# Stepwise replacements in an antibody Fv directed at a bacterial tetratricopeptide repeat protein

Target, a bacterial tetratricopeptide repeat protein: MSVAELYETGFQARCDGKYGYAKMMFESILGQEPNHADAQWQMGLIQGFEGDFDGSIATLQKVVDANPAHIHARYDLGMTQMMLGMDEEACAHFHEVLRQDPSHEKAKQQIAYCG

Starting Fv, with heavy (HC) and light (LC) chains each numbered sequentially: VH: EVQLVESGGGLVQPKGSLKLSCAASGFTFSSFLMNWVRQAPGKGLEWVARIESKRKSYATYYADSVKDRFTISRDDSQSMLYLQMNNLKTEDTAMYYCVRTVRNIPDPPPGFNTSYWGQGTLVTVSA VL: DIQMTQSTSSLSASLGDRVTISCRASQDISDPLNWYQQKPDGTVKVLIYYASNLQSGVPSRFSGSGSGTDYSLTISNLEQEDIATYFCQQDYNNLWTFGGGTKLEIK

Backbone model:
Amino acid sequence: MSVAELYETGFQARCDGKYGYAKMMFESILGQEPNHADAQWQMGLIQGFEGDFDGSIATLQKVVDANPAHIHARYDLGMTQMMLGMDEEACAHFHEVLRQDPSHEKAKQQIAYCG
Amino acid sequence: EVQLVESGGGLVQPKGSLKLSCAASGFTFSSFLMNWVRQAPGKGLEWVARIESKRKSYATYYADSVKDRFTISRDDSQSMLYLQMNNLKTEDTAMYYCVRTVRNIPDPPPGFNTSYWGQGTLVTVSA
Amino acid sequence: DIQMTQSTSSLSASLGDRVTISCRASQDISDPLNWYQQKPDGTVKVLIYYASNLQSGVPSRFSGSGSGTDYSLTISNLEQEDIATYFCQQDYNNLWTFGGGTKLEIK
Repeated sequence: MSVAELYETGFQARCDGKYGYAKMMFESILGQEPNHADAQWQMGLIQGFEGDFDGSIATLQKVVDANPAHIHARYDLGMTQMMLGMDEEACAHFHEVLRQDPSHEKAKQQIAYCG
Repeated sequence: EVQLVESGGGLVQPKGSLKLSCAASGFTFSSFLMNWVRQAPGKGLEWVARIESKRKSYATYYADSVKDRFTISRDDSQSMLYLQMNNLKTEDTAMYYCVRTVRNIPDPPPGFNTSYWGQGTLVTVSA
Repeated sequence: DIQMTQSTSSLSASLGDRVTISCRASQDISDPLNWYQQKPDGTVKVLIYYASNLQSGVPSRFSGSGSGTDYSLTISNLEQEDIATYFCQQDYNNLWTFGGGTKLEIK
């Protein structure tokens, strides 16, 4: 399967709650393209959905460090950090999301809770 | 993979003391806030106490029914949660559950696992 | 002190039914309302968090709704494994309170 086909299959599997299968698809992508930002982002989301919030943060942090313009991963990183009470770090990410995309509605909402 | 194992329950007389423990594994214990919840035989769930992570200065909260008698504490280096129970009453007879939780935030991501419950340890307070 | 009331303490239904369990808060709690399932063996898991968000691994036949003071858990297409007691719980002010529970039986 191509990377694009693997990604679509993995994405649909994640949406269906089939996290084991989704991870197999995204891991296959990362075996071919170790720096594939969207596959890494999806792996980070699945970690959170499975309750590994620390693993999710570590994975999403790697995505945003290597891809500063990846708004979706940065927003999801901030949300995961908020759930663990990492308010300063989360709010810094929400501010950066808004600096890059001033029209980002969800980040605007979260800033209201940043104190 | 995530495990919470409670221990230290048993039979105790009124006005006695017990210390419950919860051994955590499979996750970074220091990152999570923790709760104790109890259930008296044939009754519903009752929240007992909460302790925040280090990031929130280990802030503690107690149900009115246990305030000033129970003390929640944690040892992050050993991944242990504790409940010191003093001046026990027959009404404290219950299964006591250790609960790992995350902060309840507005508009949370859908599908995230927000709590994990241990198997419980039974405390019986009887003359 | 926020009180959570589940007016129905037990409920009997048939396989395939749709059931709704209600929960009322004594004041507006602004939606940090969770639903828990306790199986007959005593194991507890969260089903719904923040009023309407489905916990990962929970079947889509479970749903949550409501806001303010009035919340509901709906189970569609009832299955044998859904025999359990269901509790609502508020997390508004760091002082959790649970509803009294609703025991669901399959007849």

All structures and binding effects described here were predicted computationally, not measured.

## Step 1: HC I105V/F112M

In CDR-H3, HC I105 lay against target M82 and M83, and HC F112 against target G48, F49, F53, T80 and M83. With I105V/F112M, predicted affinity increased, and this design became the parent. Both new residues kept those contacts, except with T80. HC N113 also reached target E50, and HC Y116 hydrogen-bonded to the E50 backbone. Smaller or more flexible nonpolar side chains may have let the loop settle more closely.

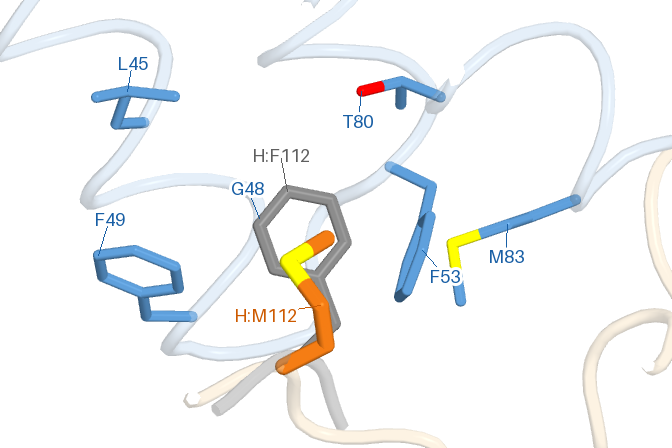
HC F112M, with the old side chain gray, the new one orange, and target residues including F49, F53 and M83 blue. Each close-up shows one of several predicted models, with close polar atoms joined by dashes; the text counts only contacts that most of the models share.

## Step 2: HC K56V

HC K56, in CDR-H2, touched target G85 and formed a salt bridge with target D87. K56V was predicted to diminish binding. Valine made no stable contact, probably being too short and lacking the complementary charge. A new bridge from HC R103 to D87 apparently did not compensate.

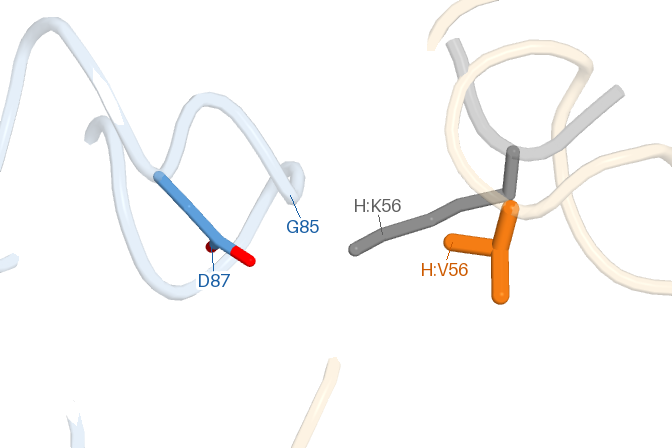
HC K56V beside target G85 and D87.

## Step 3: HC M112V/Y116T

HC M112 contacted target G48, F49, F53 and M83, while HC Y116 bonded to the target E50 backbone. M112V/Y116T underperformed the parent in silico. Valine lost G48, threonine made no lasting contact, and HC R100 lost its hydrogen bond to target G51. A short, branched side chain may fill this hydrophobic patch less well than methionine, although the two replacements were not separated.

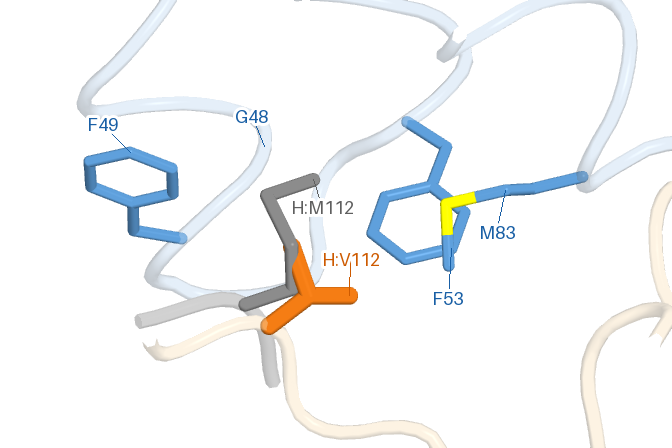
HC M112V with target G48, F49, F53 and M83.

## Step 4: LC S56Y

LC S56, in CDR-L2, touched target F49 and hydrogen-bonded to its backbone and to target Y19. S56Y was predicted to be neutral and was not retained. Tyrosine rested against target Y19, F49 and E50, so added packing may have offset the lost hydrogen bonds.

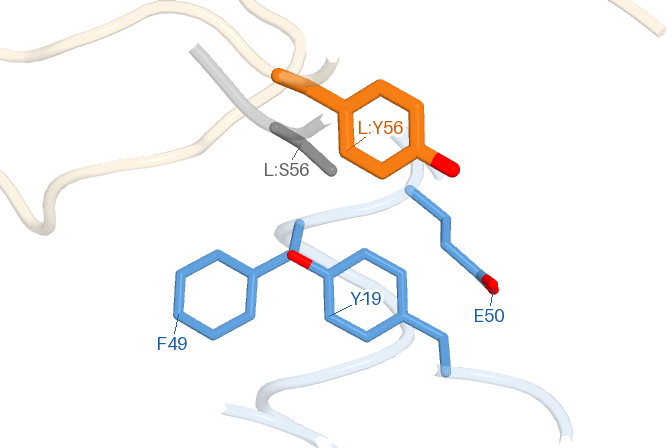
LC S56Y near target Y19, F49 and E50.

## Step 5: HC S31G/R100L

HC S31 (CDR-H1) hydrogen-bonded to target D54, and HC R100 (CDR-H3) to the target G51 backbone. Predicted affinity decreased sharply with S31G/R100L. Both bonds disappeared, the Fv shifted, and HC V102 and N113 lost contacts around target E50–F53. One or both polar side chains probably helped to position the antibody.

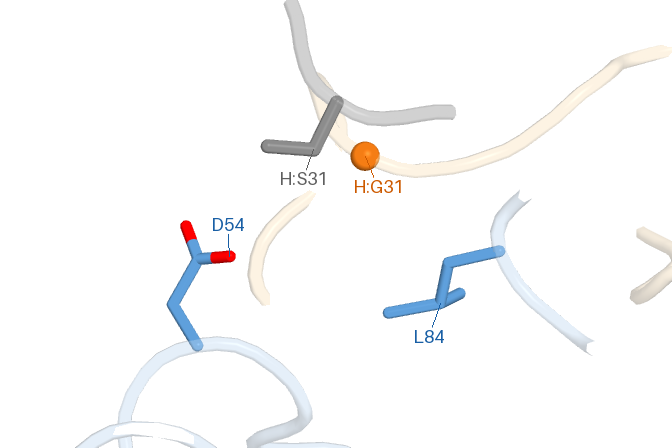
HC S31G with target D54 and L84.

## Step 6: HC R55G/K56G

In CDR-H2, HC R55 touched target M86 and paired with target E89, while HC K56 engaged target G85 and D87. The R55G/K56G design was predicted to bind worse. The glycines only grazed the target, and both salt bridges were gone. Given step 2, losing the lysine could suffice as an explanation, though greater loop flexibility may have contributed.

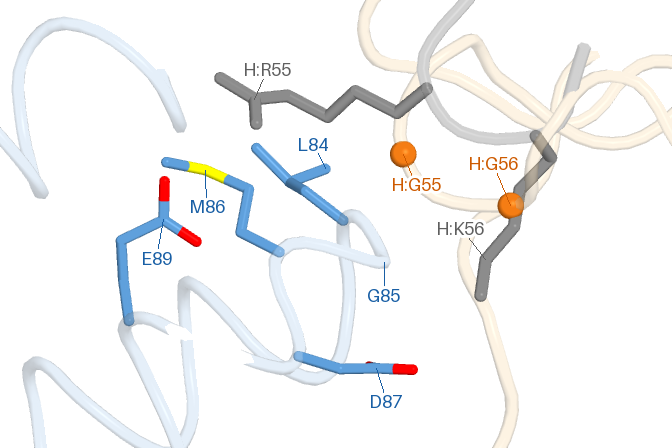
HC R55G/K56G alongside target G85, M86, D87 and E89.

## Step 7: HC R100N/G111S

HC R100 bonded to the target G51 backbone, whereas HC G111, also in CDR-H3, only brushed target Y19 and F49. R100N/G111S was predicted to be strongly deleterious. The complex could not be modelled reliably, so contacts offered no explanation, although this result and step 5 shared the loss of R100.

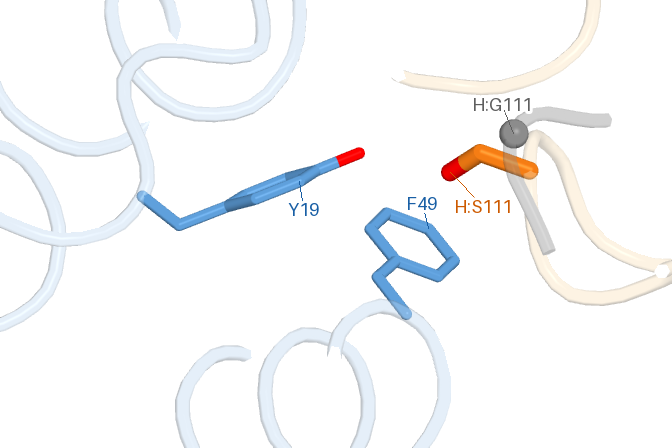
HC G111S near target Y19 and F49.

## Step 8: HC N113E/Y116F

In CDR-H3, HC N113 lay against target E50 and G51, and HC Y116 bonded to the E50 backbone. N113E/Y116F was predicted to diminish binding. Glutamate made only marginal contact with target F53, and phenylalanine, lacking the hydroxyl, had no stable partner. Repulsion between the new carboxylate and target E50 was a plausible contributor.

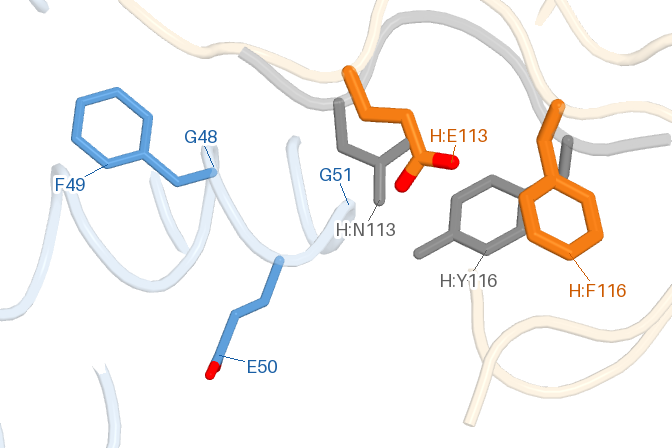
HC N113E/Y116F with target G48, F49, E50 and G51.

## Step 9: HC F32Y

HC F32, in CDR-H1, sat against target F53 and L84. F32Y was predicted to boost binding greatly and was carried forward. Tyrosine kept both contacts and added hydrogen bonds to the target F53 and D54 backbone and the D54 side chain, while HC S31 gave up its bond to D54. The hydroxyl probably satisfied polar groups bordering the hydrophobic patch without sacrificing ring packing.

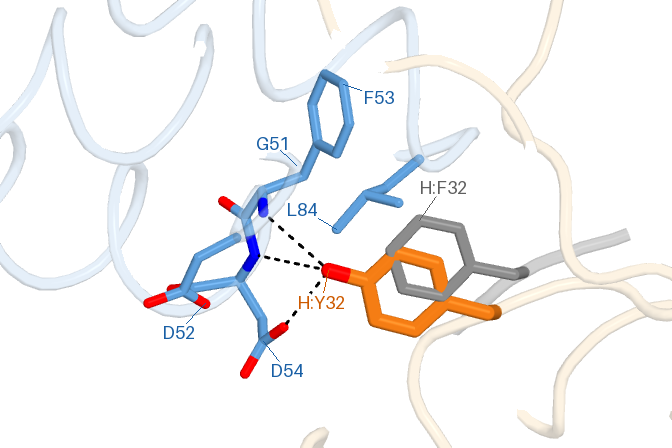
HC F32Y among target F53, D54 and L84.

## Step 10: HC V105Y/G111D

HC V105 contacted target M82 and M83, and HC G111 skimmed target Y19 and F49. V105Y/G111D underperformed the parent by a wide margin in silico. Tyrosine hydrogen-bonded to target D87 but left M83, aspartate bonded to target Y19, and HC Y32 lost both bonds to the target backbone. The larger side chains may have gained their polar contacts by disturbing more valuable ones.

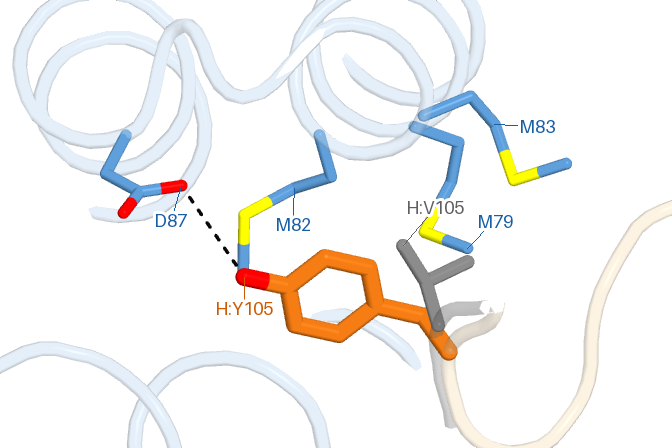
HC V105Y with target M79, M82, M83 and D87.

## Step 11: HC S31R/Y116L

HC S31 now made only glancing contact with target D54 and L84, and HC Y116 still bonded to the target E50 backbone. With S31R/Y116L, the Fv was predicted to bind much worse. Arginine formed a salt bridge with D54 and touched L84, but leucine lost E50, and HC Y32 lost its bond to the D54 backbone. Arginine may have crowded that tyrosine, though its effect was not isolated.

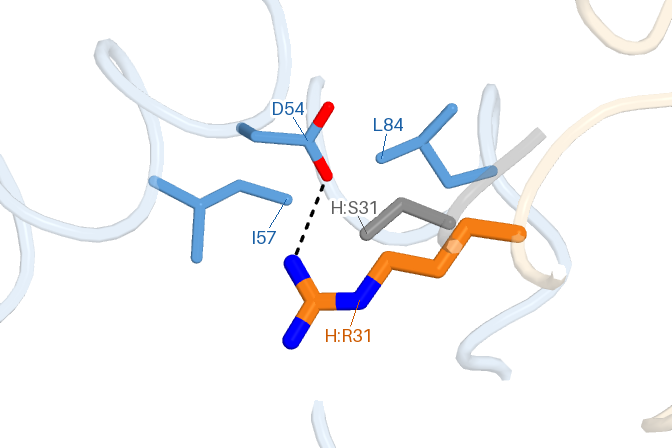
HC S31R beside target D54, I57 and L84.

## Step 12: HC P110K/Y116T

HC P110, in CDR-H3, scarcely reached target F49, while HC Y116 bonded to the target E50 backbone. Predicted affinity was essentially unchanged by P110K/Y116T, and the parent was kept. Lysine remained peripheral and threonine lost the bond, while HC S31 regained its bond to target D54. The Y116 bond therefore seemed dispensable, or at least open to compensation.

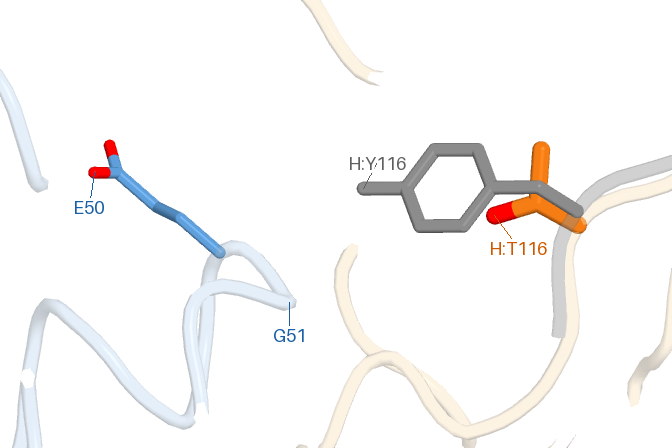
HC Y116T near target E50 and G51.

## Step 13: HC R55S/P108V

HC R55 engaged target M86 and E89, and HC P108, in CDR-H3, lightly touched target M79. R55S/P108V was predicted to be beneficial and gave the new parent. Serine hydrogen-bonded to the target L84 backbone, and valine leaned on target M83. HC P109 moved from target M79 to F49, and the HC G111 backbone bonded to target Y19. Either replacement could account for the gain, which suggested that the E89 salt bridge was not essential.

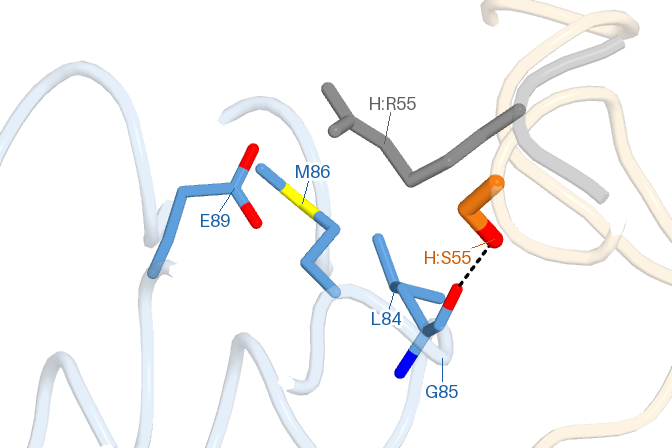
HC R55S with target L84, G85, M86 and E89.

## Step 14: HC Y32M/N113R

HC Y32 engaged target F53, D54 and L84, while HC N113 touched target E50 and shared a backbone hydrogen bond with target F49. Y32M/N113R caused a large decrease in predicted affinity. Methionine kept only the packing against F53, and arginine found no stable partner. In light of step 9, loss of the tyrosine hydrogen bonds was a likely contributor.

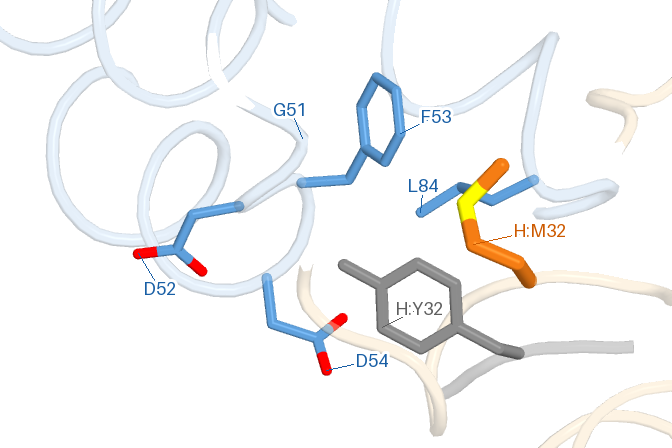
HC Y32M among target F53, D54 and L84.

## Step 15: HC V102F/G111R

In CDR-H3, HC V102 nestled against target F53 and M83, and the HC G111 backbone bonded to target Y19. V102F/G111R was predicted to diminish binding severely and was discarded. No dependable binding geometry emerged, so crowding by the two bulky side chains remained a conjecture.

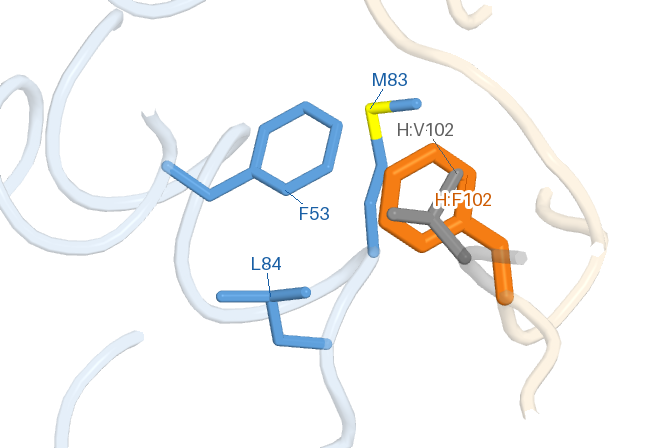
HC V102F beside target F53, M83 and L84.

## Final design and predicted preferences

The best design came from step 13. It carried HC F32Y/R55S/I105V/P108V/F112M, gave a confidently modelled interface, and far outperformed the starting Fv in silico.

Final sequence: VH: EVQLVESGGGLVQPKGSLKLSCAASGFTFSSYLMNWVRQAPGKGLEWVARIESKSKSYATYYADSVKDRFTISRDDSQSMLYLQMNNLKTEDTAMYYCVRTVRNVPDVPPGMNTSYWGQGTLVTVSA VL: DIQMTQSTSSLSASLGDRVTISCRASQDISDPLNWYQQKPDGTVKVLIYYASNLQSGVPSRFSGSGSGTDYSLTISNLEQEDIATYFCQQDYNNLWTFGGGTKLEIK

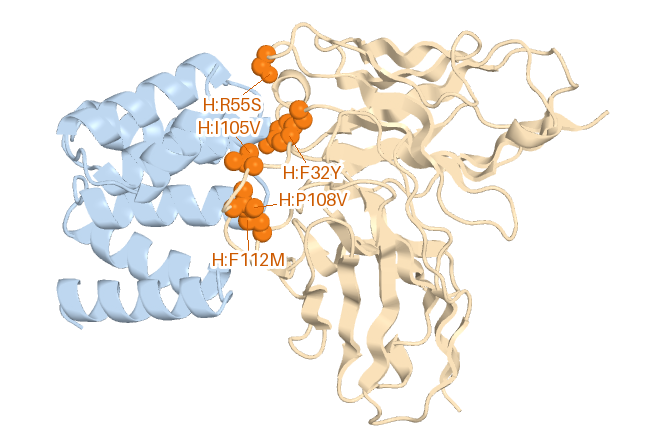
The final complex, with the target pale blue, the Fv pale orange, and side chains differing from the start as orange spheres.

The predictions favored nonpolar CDR-H3 side chains of moderate size over target F49, F53, M79, M82 and M83, supplied by HC V102, V105, V108, P109 and M112. Around this patch they favored hydrogen bonds, often to the target backbone. Single replacements gave the clearest support for tyrosine at HC 32, bonding to target F53 and D54, and lysine at HC 56, pairing with target D87. Paired replacements suggested keeping arginine at HC 100, asparagine at HC 113 and glycine at HC 111, with serine suitable at HC 31 and 55. LC 56 and HC 110 and 116 appeared more tolerant.

The predictions argued against removing those polar anchors and, less certainly, against an acidic residue beside target E50 or added bulk at HC 31, 102, 105 and 111. A new salt bridge or hydrogen bond was not favored when it came at the expense of the HC Y32 network.